A tryptophan sits in the middle of this binding site, on a target helix that offers both nonpolar side chains and charged glutamates. The target is a polymerase beta nucleotidyltransferase domain-containing protein from the Asgard group, and the sequence here may be one domain of it.

Target: MNQEGFLDEIVAKIREELGDQVDFIVLFGSMSTGETHPLSDIDIGVRISNPRKNLHLVYADLLSLFDFVEKGESPKIDVTLLNLADLTLLYRVVRDGQLLYTRDEEVWPRFVEYVLVRYPDWEYYIQDYLRQSLGAEQ

The binder is a 64-residue miniprotein that meets the site with two helices.

Starting design: SRIRELEEEAARLIEEALEKLRLAREAKLRGDEEAYKRHKREWKALAWKLAKVQKELWREKMKQ

Here is the predicted structure of the unmutated complex.
Amino acid sequence: MNQEGFLDEIVAKIREELGDQVDFIVLFGSMSTGETHPLSDIDIGVRISNPRKNLHLVYADLLSLFDFVEKGESPKIDVTLLNLADLTLLYRVVRDGQLLYTRDEEVWPRFVEYVLVRYPDWEYYIQDYLRQSLGAEQ
Amino acid sequence: SRIRELEEEAARLIEEALEKLRLAREAKLRGDEEAYKRHKREWKALAWKLAKVQKELWREKMKQ
Repeated sequence: MNQEGFLDEIVAKIREELGDQVDFIVLFGSMSTGETHPLSDIDIGVRISNPRKNLHLVYADLLSLFDFVEKGESPKIDVTLLNLADLTLLYRVVRDGQLLYTRDEEVWPRFVEYVLVRYPDWEYYIQDYLRQSLGAEQ
Repeated sequence: SRIRELEEEAARLIEEALEKLRLAREAKLRGDEEAYKRHKREWKALAWKLAKVQKELWREKMKQ
């Protein structure tokens, strides 16, 4: 089974469990950056639309969907409910993540805007990285 | 290389998207509703363009 087919199965499983409350599902972490092995962790982020649900119970349901991975017979799937994640993780999702599923044409752009408005300027990060990499120039 | 080209395109799209968000904020603050709506539409298009570039970038990295 190819990588896209496997990811499609993960998406289908989450959507079956959570139904139409799923705004979007993203792949992030080492898989999205190309540093992968056959048994590398697959980091999946899920965002839902209903803020009045008990998010911790939703997260517990998501974690239980992939309990079989702990038996060591398939890649480990690491699921995160993005409604509970901090801005640093959300920024990584925007920067490096790959959108696997979206409910409509509005939820993903709205999420990206939310993160970019609140997180530091990307130009500033690039300049800071260059200063640290070329620190002798100081 | 194809990966480097896609990375550069994503960076350009992010910078352009930030500019559109800045222009939309300025338009909203001065009450220019038409400019605000225009810049928000441009922003949305860029967000989707970025998503397409990121998907292609992922596919190229998986070939290695």

At the outset, the binder's second helix supplies most of the interface, including the contact with that tryptophan, target Trp108. Each mutant is compared with the parent sequence, meaning the best design up to that point. All structures and outcomes here come from computation, and none reflects a measured affinity.

The first mutant changes Lys44 to Ile in the binder's second helix, and it ranks worse. Lysine forms a salt bridge with target Glu106 and rests against Pro109. Isoleucine keeps the proline contact but has no charge to offer the glutamate. The missing ion pair is the likely cost, and a new contact between binder Ile14 and target Arg95 does not make up for it.

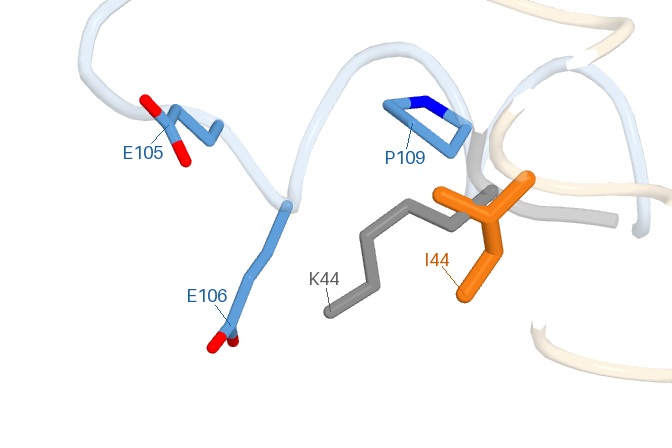
Lys44 to Ile, with the old side chain in gray, the new one in orange, and target Glu105, Glu106 and Pro109 in blue. Throughout, dashed lines are the polar contacts of just the one model drawn; only those that persist from model to model count as bonds in the text.

Farther along that helix, Trp58 to Arg is predicted to weaken binding. The tryptophan lies against target Glu4, Leu7, Leu27, Ser32 and Gln98 and hydrogen bonds to the backbone of Met31. Arginine retains only Leu27 and Gln98, suggesting that a narrow, flexible chain cannot cover the surface that a broad ring does.

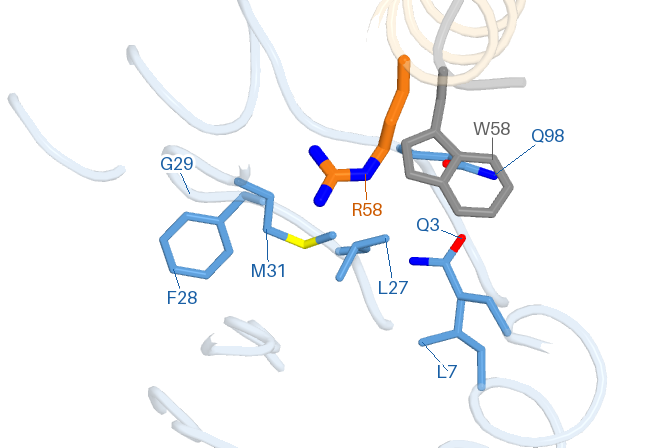
Trp58 to Arg, shown with target residues including Leu7, Leu27, Met31 and Gln98.

Trp58 to Ile underperforms in silico as well. This mutant has no reliably modelled pose, so its contacts cannot be described. Since both a charged and an aliphatic replacement fall short, the size, shape or hydrogen bond of the indole ring probably matters.

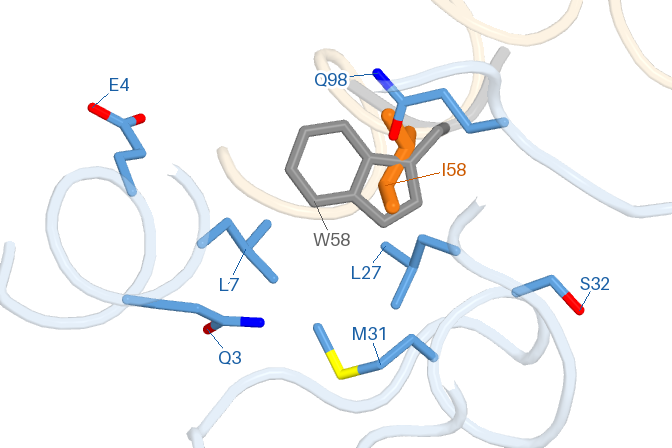
Trp58 to Ile, with target residues including Glu4, Leu27, Met31, Ser32 and Gln98.

With Lys61 to Asp, near the binder's C-terminus, the modelled interaction gets weaker. Lysine touches target Gly34, while the aspartate mutant cannot be placed with confidence. Reversing the charge may be unfavorable, but the contacts do not establish why.

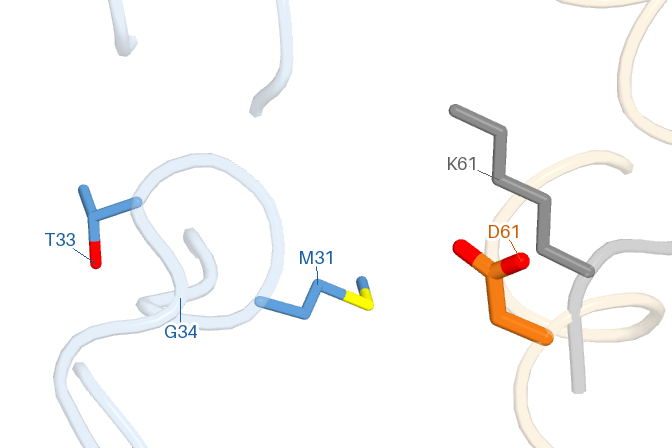
Lys61 to Asp, beside target Met31, Thr33 and Gly34.

Lys40 to Ile, earlier in the second helix, ranks far worse. The lysine makes a salt bridge with target Glu113, which isoleucine cannot do. It is tempting to blame that loss, but the mutant's binding geometry is uncertain and the cause remains open.

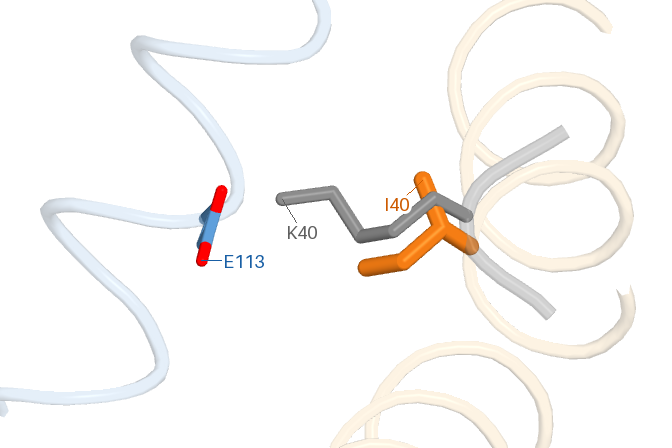
Lys40 to Ile, with target Glu113.

In the first helix, Ala17 to Ile is predicted to strengthen binding. Alanine makes no consistent contact with the target, whereas isoleucine reaches Val112 and Leu116, plausibly filling a gap over this nonpolar patch. Binder Ala47 also gains a backbone hydrogen bond to target Trp108 and contact with Val112, and binder Ile14 meets target Arg95.

Meanwhile, binder Trp43 leaves target Val112 and Leu116, and the salt bridge from binder Lys40 to target Glu113 disappears. That bridge is therefore dispensable here, which cautions against making it the whole explanation for the previous mutant. Ile17 joins the parent sequence.

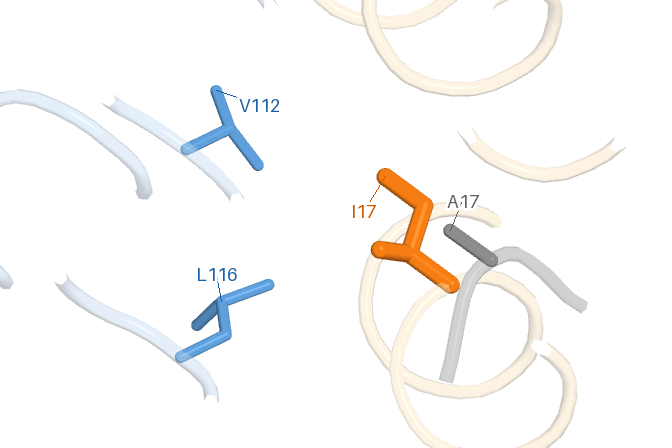
Ala17 to Ile, with target Val112 and Leu116.

Lys61 to Ala leaves the ranking essentially unchanged. In this parent sequence the lysine only grazes target Met31, as does alanine. Binder Trp58 picks up target Met31 but loses Glu4 and Leu7, and binder Arg59 loses its salt bridge to target Glu4. The lysine seems to contribute little, so the earlier aspartate result may reflect the added acid, although the two backgrounds differ. The parent sequence keeps Lys61.

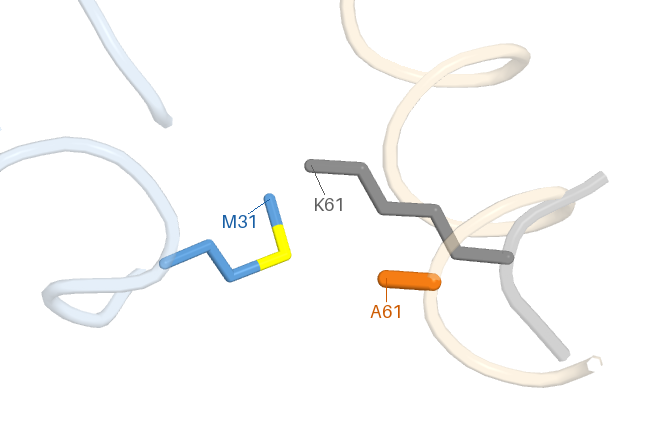
Lys61 to Ala, next to target Met31.

The mutant carrying Leu18 to Met, in the first helix, outperforms the parent sequence in silico. Leucine contacts target Leu116, and methionine keeps that contact while extending to Pro120. Its longer, unbranched chain appears suited to reaching along the nonpolar surface. Elsewhere, binder Trp58 and Met62 both gain contact with target Met31. Met18 is carried forward with Ile17.

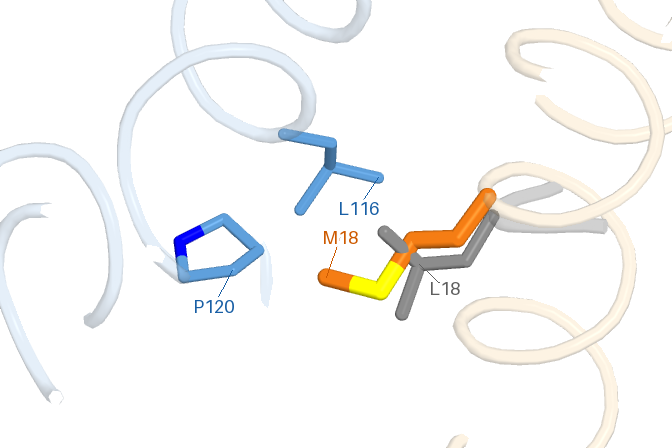
Leu18 to Met, with target Leu116 and Pro120.

Gln54 to Phe, in the second helix, makes the modelled interaction much weaker. Glutamine hydrogen bonds to the backbone of target Arg95. No dependable pose emerges for the mutant, but a bulky ring with no hydrogen-bonding group is plausibly a poor partner for exposed backbone.

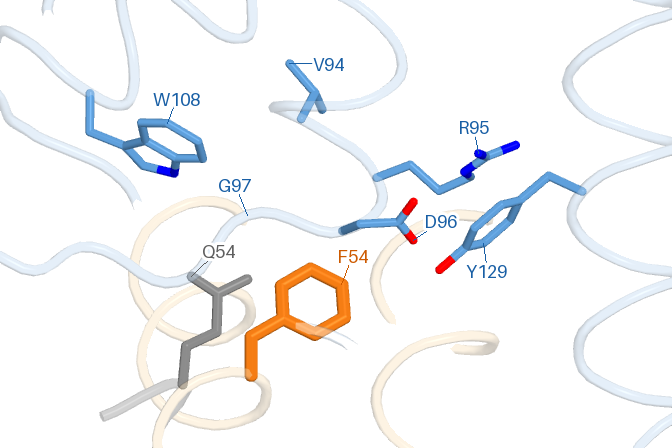
Gln54 to Phe, with target residues including Val94, Arg95, Asp96 and Trp108.

Back in the first helix, Leu21 to Tyr ranks far worse. Leucine sits against target Glu113 and Val117. The larger phenol ring may not fit there, though this is only a guess because the mutant's position on the target is unresolved.

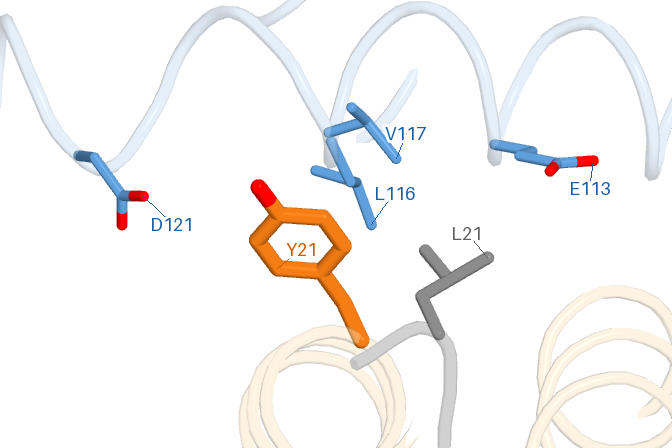
Leu21 to Tyr, with target Glu113, Leu116, Val117 and Asp121.

Ile14 to Trp, in the same helix, is predicted to weaken binding greatly. Isoleucine touches target Arg95 and Leu116, and tryptophan adds Tyr91 and Val94 to these. Binder Lys40 and Trp43 regain target Glu113 and Val112, respectively, and binder Lys61 hydrogen bonds to the backbone of target Thr33.

However, binder Ile17 loses target Val112 and Leu116, and binder Met18 loses target Pro120. The large ring may prop the first helix away from the nonpolar patch. A substitution can add contacts of its own while costing its neighbors more valuable ones.

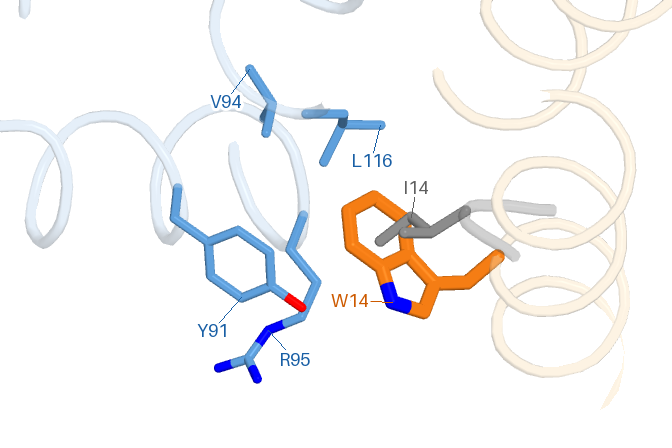
Ile14 to Trp, with target Tyr91, Val94, Arg95 and Leu116.

With Gln54 to Asn, the modelled interaction gets stronger. Where glutamine bonds to the backbone of target Arg95, asparagine bonds to the backbones of both Val94 and Arg95 and lies against Asp96. Binder Leu50 also comes into contact with target Val94. Read alongside the phenylalanine mutant, this suggests that the position suits a compact hydrogen-bonding group, with the shorter amide fitting more closely. The parent sequence now carries Ile17, Met18 and Asn54.

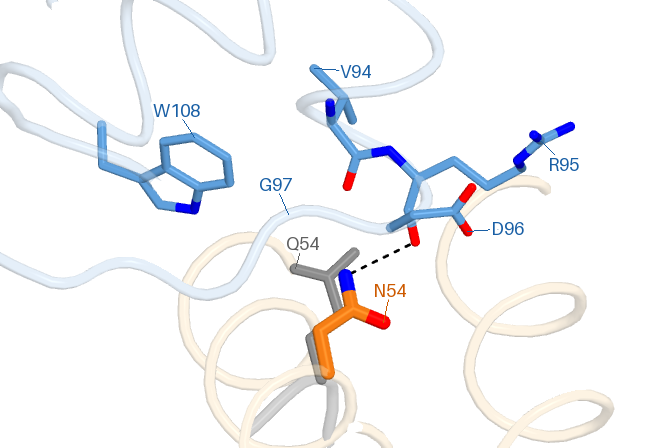
Gln54 to Asn, with target Val94, Arg95, Asp96, Gly97 and Trp108.

Leu21 to Phe underperforms by a wide margin in silico. Phenylalanine keeps leucine's contacts with target Glu113 and Val117 and adds Leu116, so the contacts do not explain the drop. Because tyrosine also fares poorly, the ring's shape is a likelier problem than the tyrosine hydroxyl.

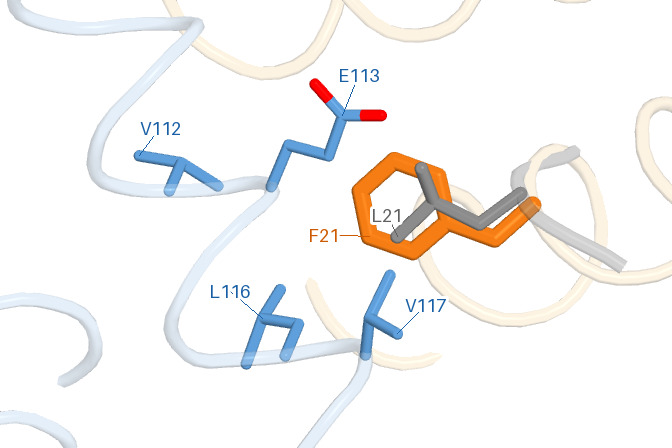
Leu21 to Phe, with target Val112, Glu113, Leu116 and Val117.

Ala11 to Asp, early in the first helix, ranks about level with the parent sequence. Alanine has no regular partner, while aspartate forms a salt bridge with target Arg95. An ion pair at the edge of an interface competes with water, which may be why this one brings no clear benefit. The substitution is not kept.

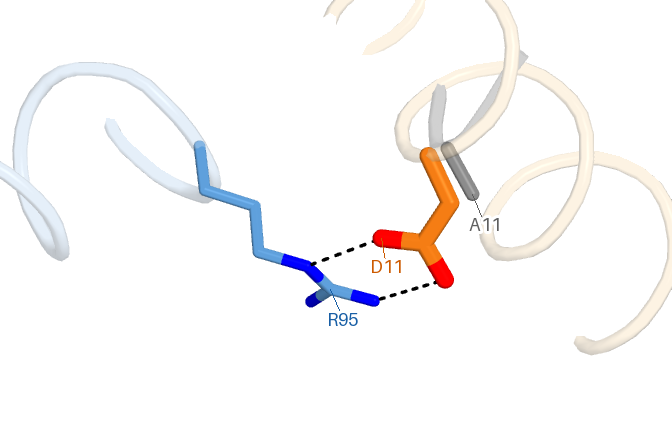
Ala11 to Asp, with target Arg95.

Lys37 to Arg, in the second helix, makes no appreciable difference to predicted binding. Neither side chain is in steady contact with the target, and the charge is preserved, so the interface presumably changes little. Lys37 stays.

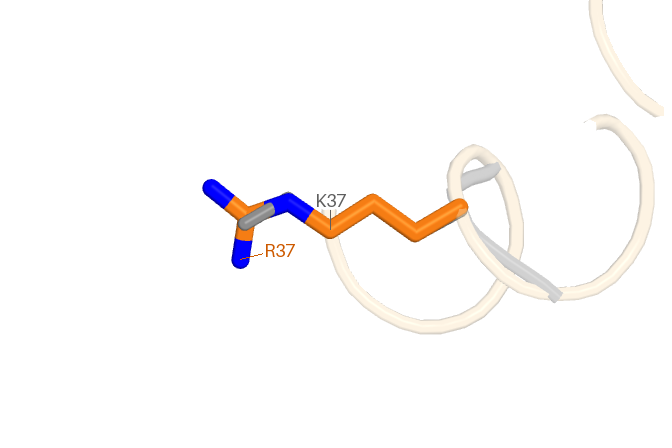
Lys37 to Arg, with no target residue near enough to be drawn.

Trp48 to Arg, midway along the second helix, ranks far worse. The tryptophan nestles among target Leu99, Thr102, Glu105, Trp108 and Pro109 and hydrogen bonds to the backbone of Glu105. Arginine holds on to Pro109 alone, and binder Lys55 also loses target Gln98. Despite the nearby acidic residues, a positive charge apparently cannot replace the ring's broad packing.

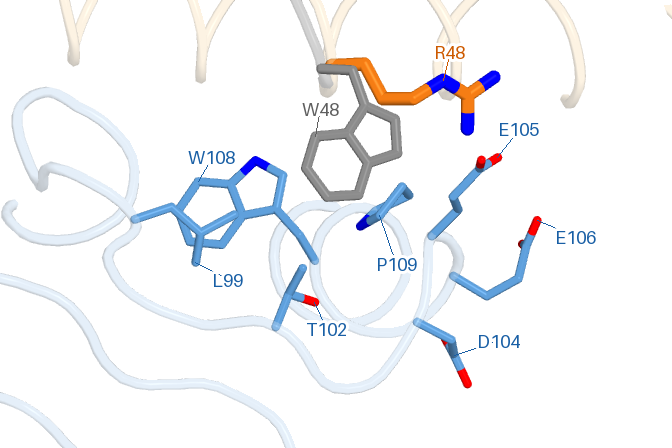
Trp48 to Arg, with target residues including Leu99, Thr102, Glu105, Trp108 and Pro109.

Changing Leu21 to Gly leaves the modelled interaction much weaker. The contacts with target Glu113 and Val117 vanish with the side chain, and glycine may also destabilize the helix. Together with the aromatic mutants, this points to a position that needs filling but accepts a limited range of shapes.

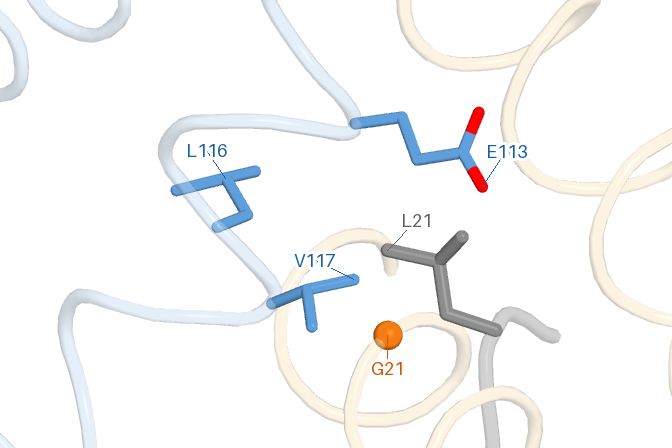
Leu21 to Gly, with target Glu113, Leu116 and Val117.

Ala51 to Arg, in the second helix, is predicted to weaken binding sharply. Alanine lies directly against target Trp108, and the arginine mutant yields no trustworthy pose. Where a residue as small as alanine already reaches the target, there is probably no room for a long, charged chain.

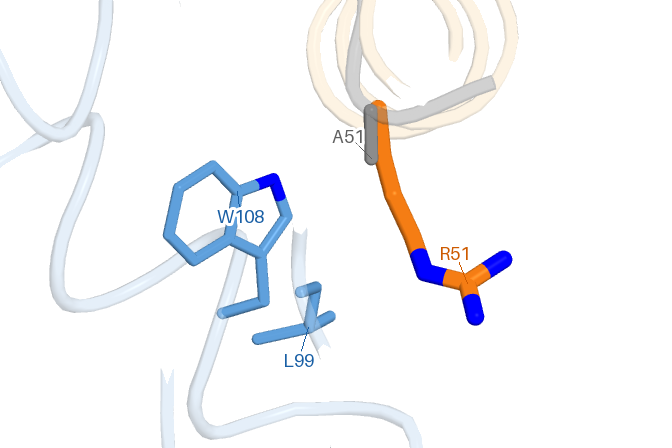
Ala51 to Arg, with target Leu99 and Trp108.

The best design of the series combines Ala17 to Ile, Leu18 to Met and Gln54 to Asn. It ranks far better than the starting design, and its interface is predicted with confidence.

Final design: SRIRELEEEAARLIEEIMEKLRLAREAKLRGDEEAYKRHKREWKALAWKLAKVNKELWREKMKQ

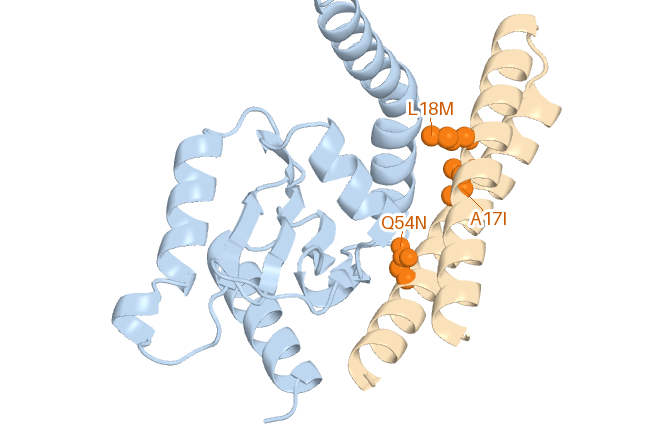
The whole final complex, with the target in pale blue, the binder in pale orange and the side chains that differ from the start as orange spheres.

Against this target, the predictions favor a second helix anchored by two tryptophans. Binder Trp48 covers the surface around target Leu99, Trp108 and Pro109, and binder Trp58 covers target Leu27, Met31, Ser32 and Gln98. Between these anchors, the preferred residues are a small alanine at position 51, facing target Trp108, and a short amide at position 54, bonding to the backbone of target Val94 and Arg95. A lysine at binder position 44, paired with target Glu106, also appears worth keeping.

On the first helix, the predictions favor medium-sized, nonaromatic hydrophobic side chains. Binder Ile14, Ile17, Met18 and Leu21 together cover the strip formed by target Val112, Leu116, Val117 and Pro120. Binder positions 11 and 37 tolerate the substitutions tried, and position 61 tolerates alanine.

The changes to avoid, by the same predictions, are aromatic rings at binder positions 14, 21 and 54, glycine at 21, arginine at 51 and the loss of either tryptophan anchor. Isoleucine at 40 and aspartate at 61 are also disfavored, for less certain reasons. A new contact appears most useful when the side chain fits the available space and leaves the main packing of the interface in place.